Sequence edits in a nanobody against a bacterial addiction module antitoxin

The target is a bacterial protein annotated as an addiction module antitoxin, possibly a single domain of it. The site combines an N-terminal strand with neighbouring helices, offering hydrophobic side chains among polar and charged ones. All structures and binding outcomes here come from prediction rather than measurement.

Target sequence: MYTLLAKPAVEKDLYSINPKDLPALNEKIKSLMTQPRQSHTEKLRGTDGYRLRVGKYRILYEIDDKSKTVTVCKVLHRKEAYR

Starting nanobody: QVQLVESGGGLVQAGGSLRLSCAVSGRTLNVNAVGWFRQAPGKEREFVAGINWRDGRTYVADSAKGRFTISRDNAKNSVYLQMDSLKPEDTALYYCAAGPLYAPALARLADSYDYWGQGTQVTVSS

Co-folded model of the target and the binder:
Amino acid sequence: MYTLLAKPAVEKDLYSINPKDLPALNEKIKSLMTQPRQSHTEKLRGTDGYRLRVGKYRILYEIDDKSKTVTVCKVLHRKEAYR
Amino acid sequence: QVQLVESGGGLVQAGGSLRLSCAVSGRTLNVNAVGWFRQAPGKEREFVAGINWRDGRTYVADSAKGRFTISRDNAKNSVYLQMDSLKPEDTALYYCAAGPLYAPALARLADSYDYWGQGTQVTVSS
């Protein structure tokens, strides 16, 4: 089981999200503790970063297997994640 | 294997104060958020306050702002809820809960918390 951390920017990202969408995001973020690499996870080229889709949002995160840590870096609206 | 034990509940007159305690024990490596919830008879459980277990940042529900304060004591592995200016509508069973991730927007979601105490009753008489 991995330790789950979030960068400070994620707190602001989540604060701006419609409350109705937060339960699904929360569930998916928590799932990274046991499944940091899921079938729908996309590894970002040239980085240690990963992207996971949740509805109209993208969760950007990093995995450190040595420390068994997943760090959530950003939560972006689908429109912003591709721009 | 995280265990939470609440204490400090009781009967108090309106306008009075109580301090609830939550002792956190066990495998706390993945505990990053501790929150207080309450449930009155016939009502849904509602969020009261939360604290970042690692750095002590807090978030308090609007219904409790200015009256309730959440804090922690690292030496005692405990989280406290100081309740001042109590009102009859604060009467409820108060639960302490612990979970893996602190974020204010997520703190109010019961599903953020994986471990729950048994609850301590707070009764506020008029």

Numbering is sequential along each chain and follows no antibody scheme. In the starting nanobody's CDR3 loop, Pro100, Leu101, Pro104, Ala105, Leu106 and Leu109 rest against the target. Ser112 hydrogen-bonds to target Asn26, while target Lys30 forms a hydrogen bond with the Asp111 backbone and a salt bridge with Asp114. In CDR1, Asn30 and Asn32 hydrogen-bond to the target strand, and in CDR2, Arg57 pairs with target Glu11. Each design is made from, and compared with, the best design so far.

1. With Tyr102Pro, Leu106Phe and Arg108Lys in CDR3, predicted affinity falls. Pro102 meets target Leu5, and Phe106 adds target Leu25 and Ile29 to the leucine's contacts with Leu14, Leu22 and Asn26. Position 108 has no stable contact with either side chain. The added packing does not explain the loss, and no single edit can be blamed.

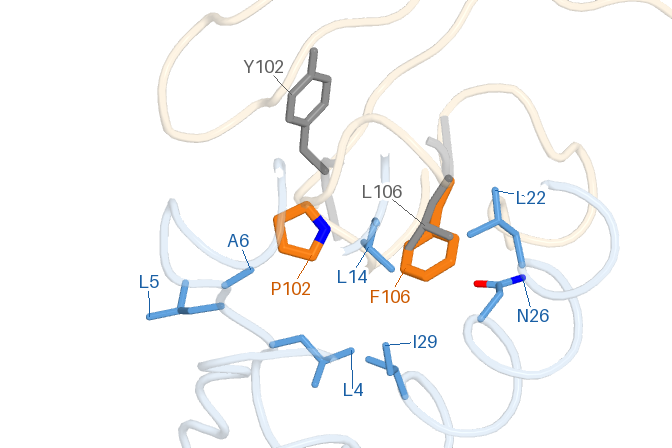
Leu106Phe and Tyr102Pro (old side chains gray, new orange) with target residues in blue, including Leu5, Leu14, Leu22, Asn26 and Ile29. Throughout, dashed lines are the polar contacts of just the one model drawn; a bond that most other predictions lack is treated as absent in the text.

2. Pro100Ser, Tyr102Lys and Leu109Met together rank far worse. Pro100 originally lies against target Lys30 and Met33, and Leu109 against target Leu22, while Tyr102 only grazes the target. The edited nanobody cannot be placed reliably, so disrupted nonpolar packing is only a possible cause.

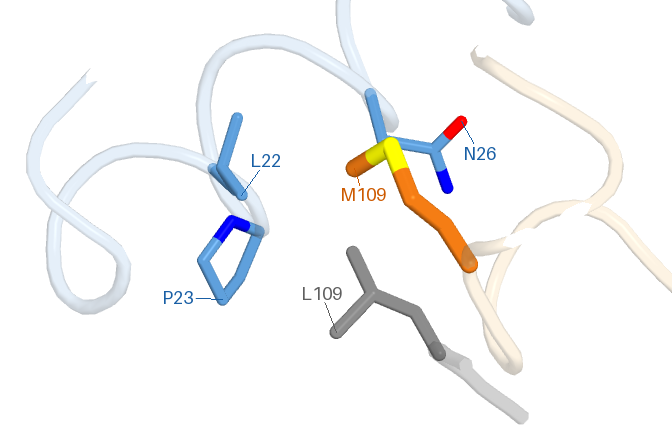
Leu109Met with target Leu22, Pro23 and Asn26.

3. Ser112Leu sends computed binding sharply down. Leucine is bulkier than serine and lacks a hydroxyl for hydrogen bonding to target Asn26. Either difference could matter, but the modelled complex is too uncertain to tell.

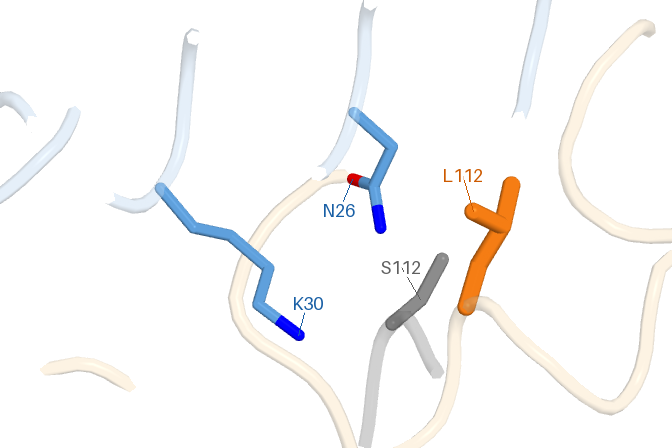
Ser112Leu with target Asn26 and Lys30.

4. Leu29Asn, in CDR1, leaves predicted binding essentially unchanged. Both the hydrophobic and the polar side chain merely brush target Thr3, and the edit is not kept.

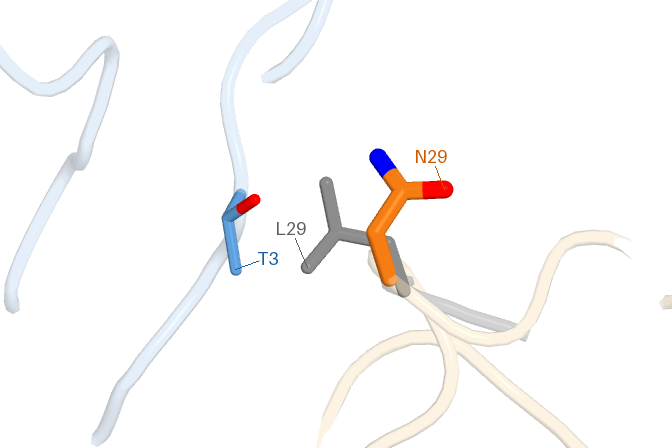
Leu29Asn with target Thr3.

5. The Leu109Tyr design is expected to be a weaker binder. Leucine makes an aliphatic contact with target Leu22, where a larger ring with a polar tip may fit poorly, although no dependable binding geometry emerges to confirm this. The starting nanobody remains the best design so far.

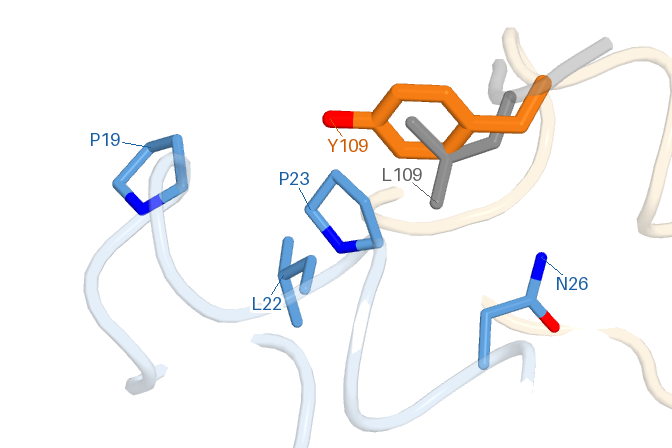
Leu109Tyr with target Pro19, Leu22, Pro23 and Asn26.

6. With Ala103Leu, predicted affinity rises, and the edit is carried forward. Alanine scarcely reaches target Glu11 and Leu14, whereas leucine settles against both and against target Ala6 and Val10. It probably fills space between strand and helix. Elsewhere, binder Leu109 gains contact with target Pro23, and binder Asn32 loses its hydrogen bond to the target Leu4 backbone.

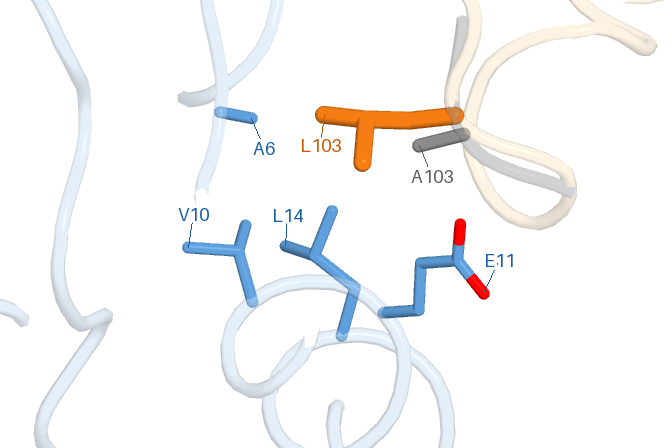
Ala103Leu with target Ala6, Val10, Glu11 and Leu14.

7. Pro104Arg improves predicted binding and is retained. Proline simply rests on target Glu11. Arginine hydrogen-bonds to that residue through its backbone, which has the amide hydrogen that proline lacks. It also lies against target Tyr15 and hydrogen-bonds to it, so both backbone and side chain may contribute.

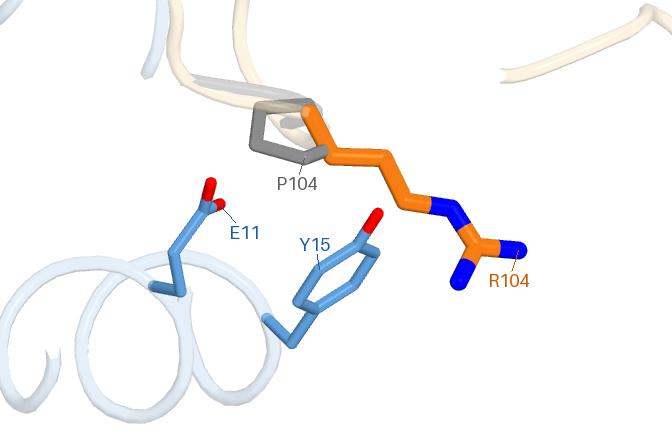
Pro104Arg with target Glu11 and Tyr15.

8. Leu29Ser ranks about the same and is not adopted. Neither residue holds a contact with the target, and binder Asn30 slips off target Met33 at no evident cost.

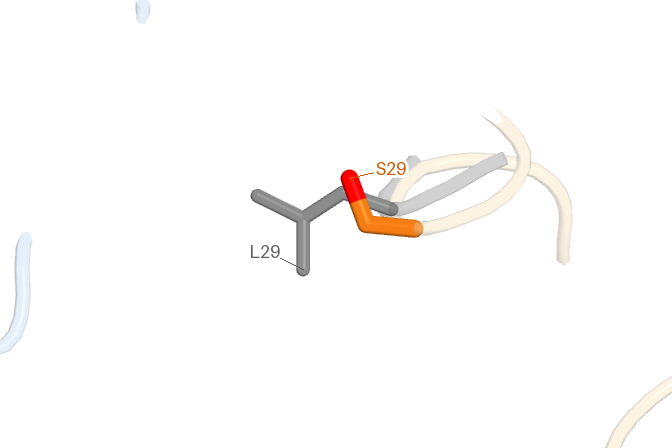
Leu29Ser, with no target residue near enough to draw.

9. When Asn30Trp, Ala105Ser and Asp111Thr are combined, computed binding goes down. Trp30 trades target Thr3 and Met33 for Met1, while Thr111 keeps the backbone hydrogen bond to target Lys30. Ala105 lies against target Leu14 and Tyr15, but serine retains only Leu14, and binder Arg104 also stops packing against Tyr15. Looser contact with this tyrosine is a plausible cause, though the edits are not separated.

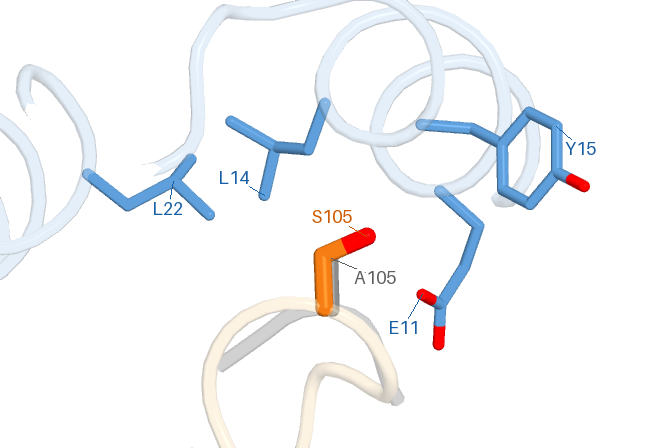
Ala105Ser with target Glu11, Leu14, Tyr15 and Leu22.

10. Asn30Ser leaves predicted affinity about level and is not kept. The shorter side chain gives up the hydrogen bond to target Thr3 and the contact with target Met33, suggesting that these contribute little.

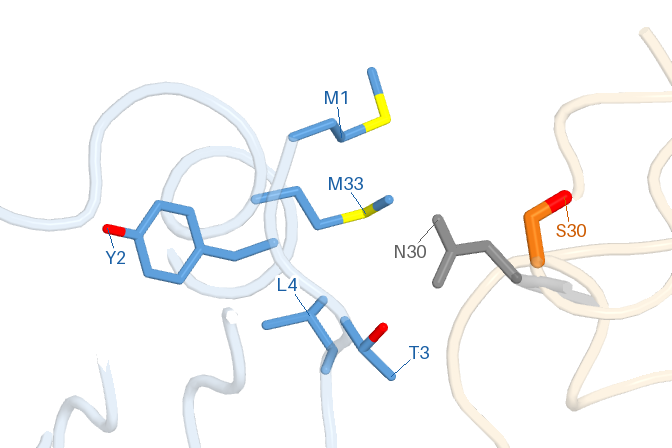
Asn30Ser with target Met1 through Leu4 and Met33.

11. With Asn30Gly, predicted binding is effectively unchanged. Removing the side chain loses the same contacts, which supports a dispensable role for it. The best design so far still carries only Ala103Leu and Pro104Arg.

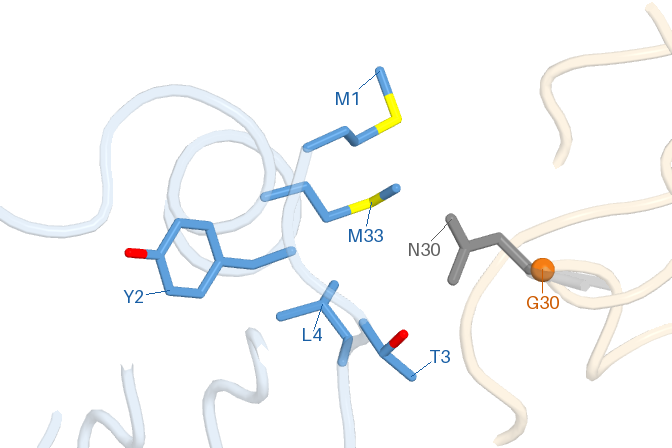
Asn30Gly with target Met1 through Leu4 and Met33.

12. Arg104Leu reduces predicted binding. Leucine preserves the backbone hydrogen bond to target Glu11 but neither bonds to nor lies against target Tyr15, and binder Ala105 loses that ring too. Since proline and leucine both miss Tyr15 and both rank below arginine, engaging the tyrosine probably accounts for part of arginine's advantage.

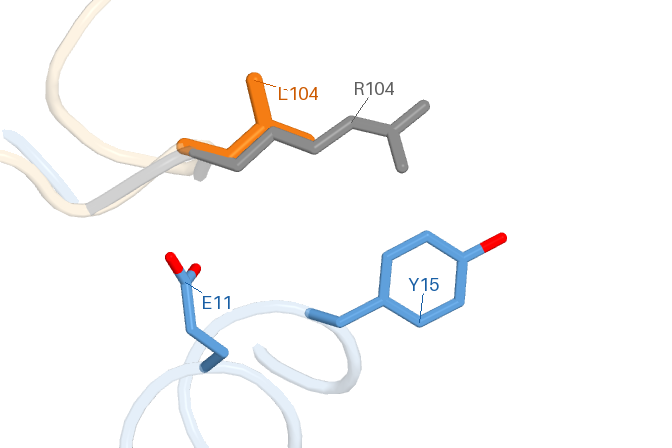
Arg104Leu with target Glu11 and Tyr15.

13. The design with Asn32Asp, Arg57Ser and Asp111Ser is expected to be a stronger binder, and all three edits are kept. By now Asn32 and Arg57 only skim target Leu4 and Glu11, respectively, and their replacements make no lasting contact. Ser111 maintains the backbone bond to target Lys30 and adds a hydrogen bond to target Asn26, while binder Asn30 loses its bond to target Thr3. The new bond may explain the gain, but its effect is not isolated.

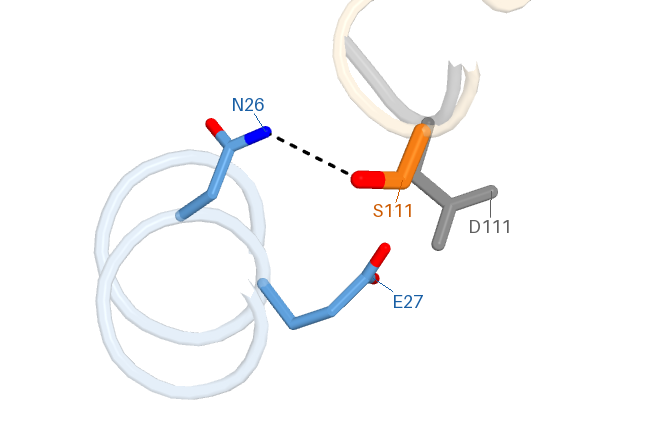
Asp111Ser with target Asn26 and Glu27.

14. Leu29Ser, on this updated background, makes no appreciable difference to computed binding. Position 29 again lacks a stable target contact, and leucine stays.

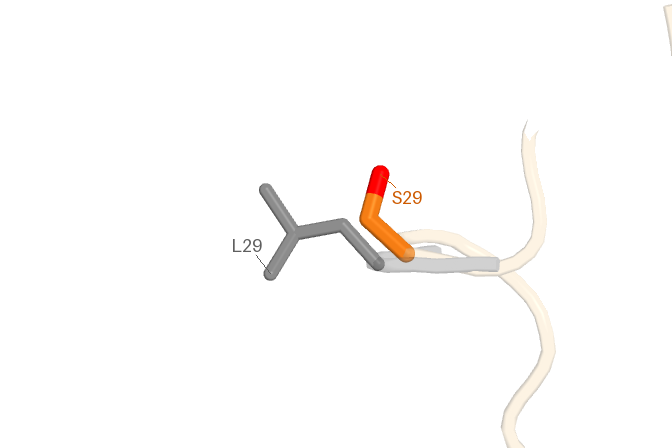
Leu29Ser, with no target residue in drawing range.

15. Asn30Gly, Trp53Thr and Ala110Glu together rank about level and are not retained. Gly30 keeps only a trace of the contact with target Met33, and positions 53 and 110 remain unengaged. Binder Leu29, Arg54 and Pro100 gain contacts with target Met1, Leu5 and Leu4, respectively, without net benefit.

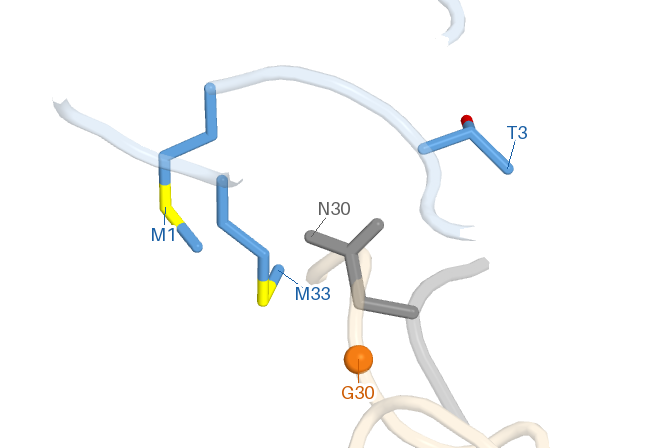
Asn30Gly with target Met1, Thr3 and Met33.

16. After Ala110Pro, predicted affinity holds roughly steady. Neither residue engages the target, and CDR3 appears to tolerate proline's backbone restriction here. Alanine is kept.

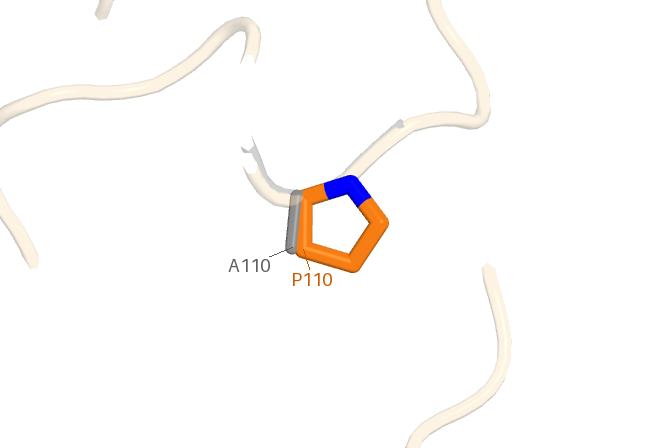
Ala110Pro, with no target residue close enough to show.

17. With Leu29Ser in CDR1 and Asn52Ser and Asp55Gly in CDR2, computed binding goes up, giving a new best design so far. None of these positions touches the target consistently before or after, so the contacts offer no explanation. Leu29Ser alone is neutral on earlier backgrounds, which hints at the CDR2 edits or the combination, perhaps acting through loop shape.

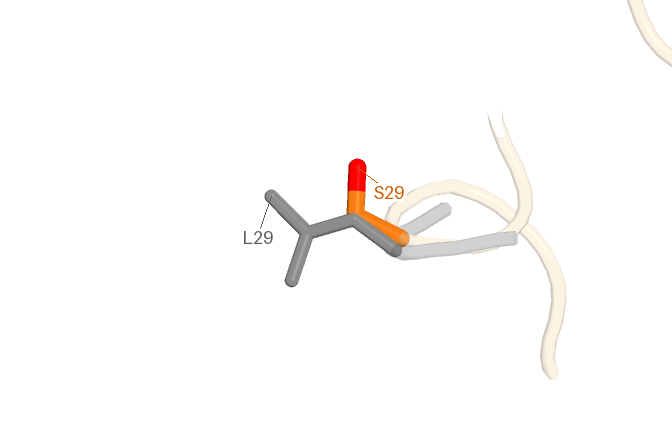
Leu29Ser, with no target residue near enough to appear.

18. Leu103Phe greatly reduces predicted binding. The ring keeps leucine's current contacts with target Ala6, Val10 and Glu11 and also reaches target Leu14 and Ile29. Binder Tyr102 and Leu109 gain contacts too. However, binder Arg54 loses a hydrogen bond to the target Leu4 backbone, Pro100 leaves target Lys30, and Asn30 leaves target Met33. The rigid ring may be too large to fit without displacing the surrounding loops.

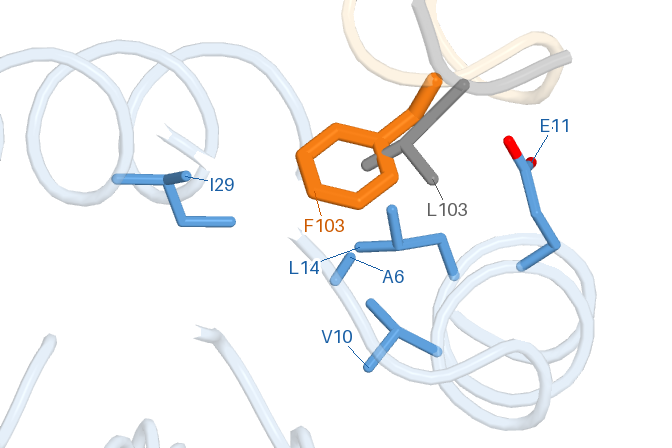
Leu103Phe with target Ala6, Val10, Glu11, Leu14 and Ile29.

Design 17 is the best overall and ranks far better than the start, with a confidently predicted interface. It carries Leu29Ser, Asn32Asp, Asn52Ser, Asp55Gly, Arg57Ser, Ala103Leu, Pro104Arg and Asp111Ser.

Final nanobody: QVQLVESGGGLVQAGGSLRLSCAVSGRTSNVDAVGWFRQAPGKEREFVAGISWRGGSTYVADSAKGRFTISRDNAKNSVYLQMDSLKPEDTALYYCAAGPLYLRALARLASSYDYWGQGTQVTVSS

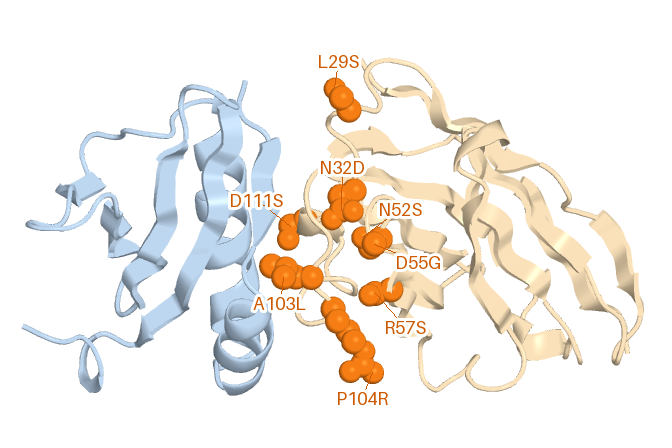
The final complex, with the target pale blue, the binder pale orange and side chains that differ from the start as orange spheres.

Against this target, the predictions favor an interface carried by CDR3, with moderately sized nonpolar side chains at its core. Binder Pro100 and Leu101 cover the target strand, Leu103 sits between strand and helix, and Ala105, Leu106 and Leu109 cover the surface around target Leu14 and Leu22. Polar contacts complete the site. Arginine is the preferred residue among those tried at 104, where it engages target Glu11 and Tyr15. Serines at 111 and 112 hydrogen-bond to target Asn26, and Asp114, which is never varied, pairs with target Lys30.

The predictions disfavor phenylalanine at binder position 103, tyrosine at 109 and leucine at 104 or 112. Serine at 100 or 105 and phenylalanine at 106 are also suspect, though each appears only alongside other edits. Positions 29 and 110 tolerate change, and position 30 accepts smaller residues. Extra contacts alone do not reliably raise predicted affinity, and added bulk appears to help only where the site has room for it.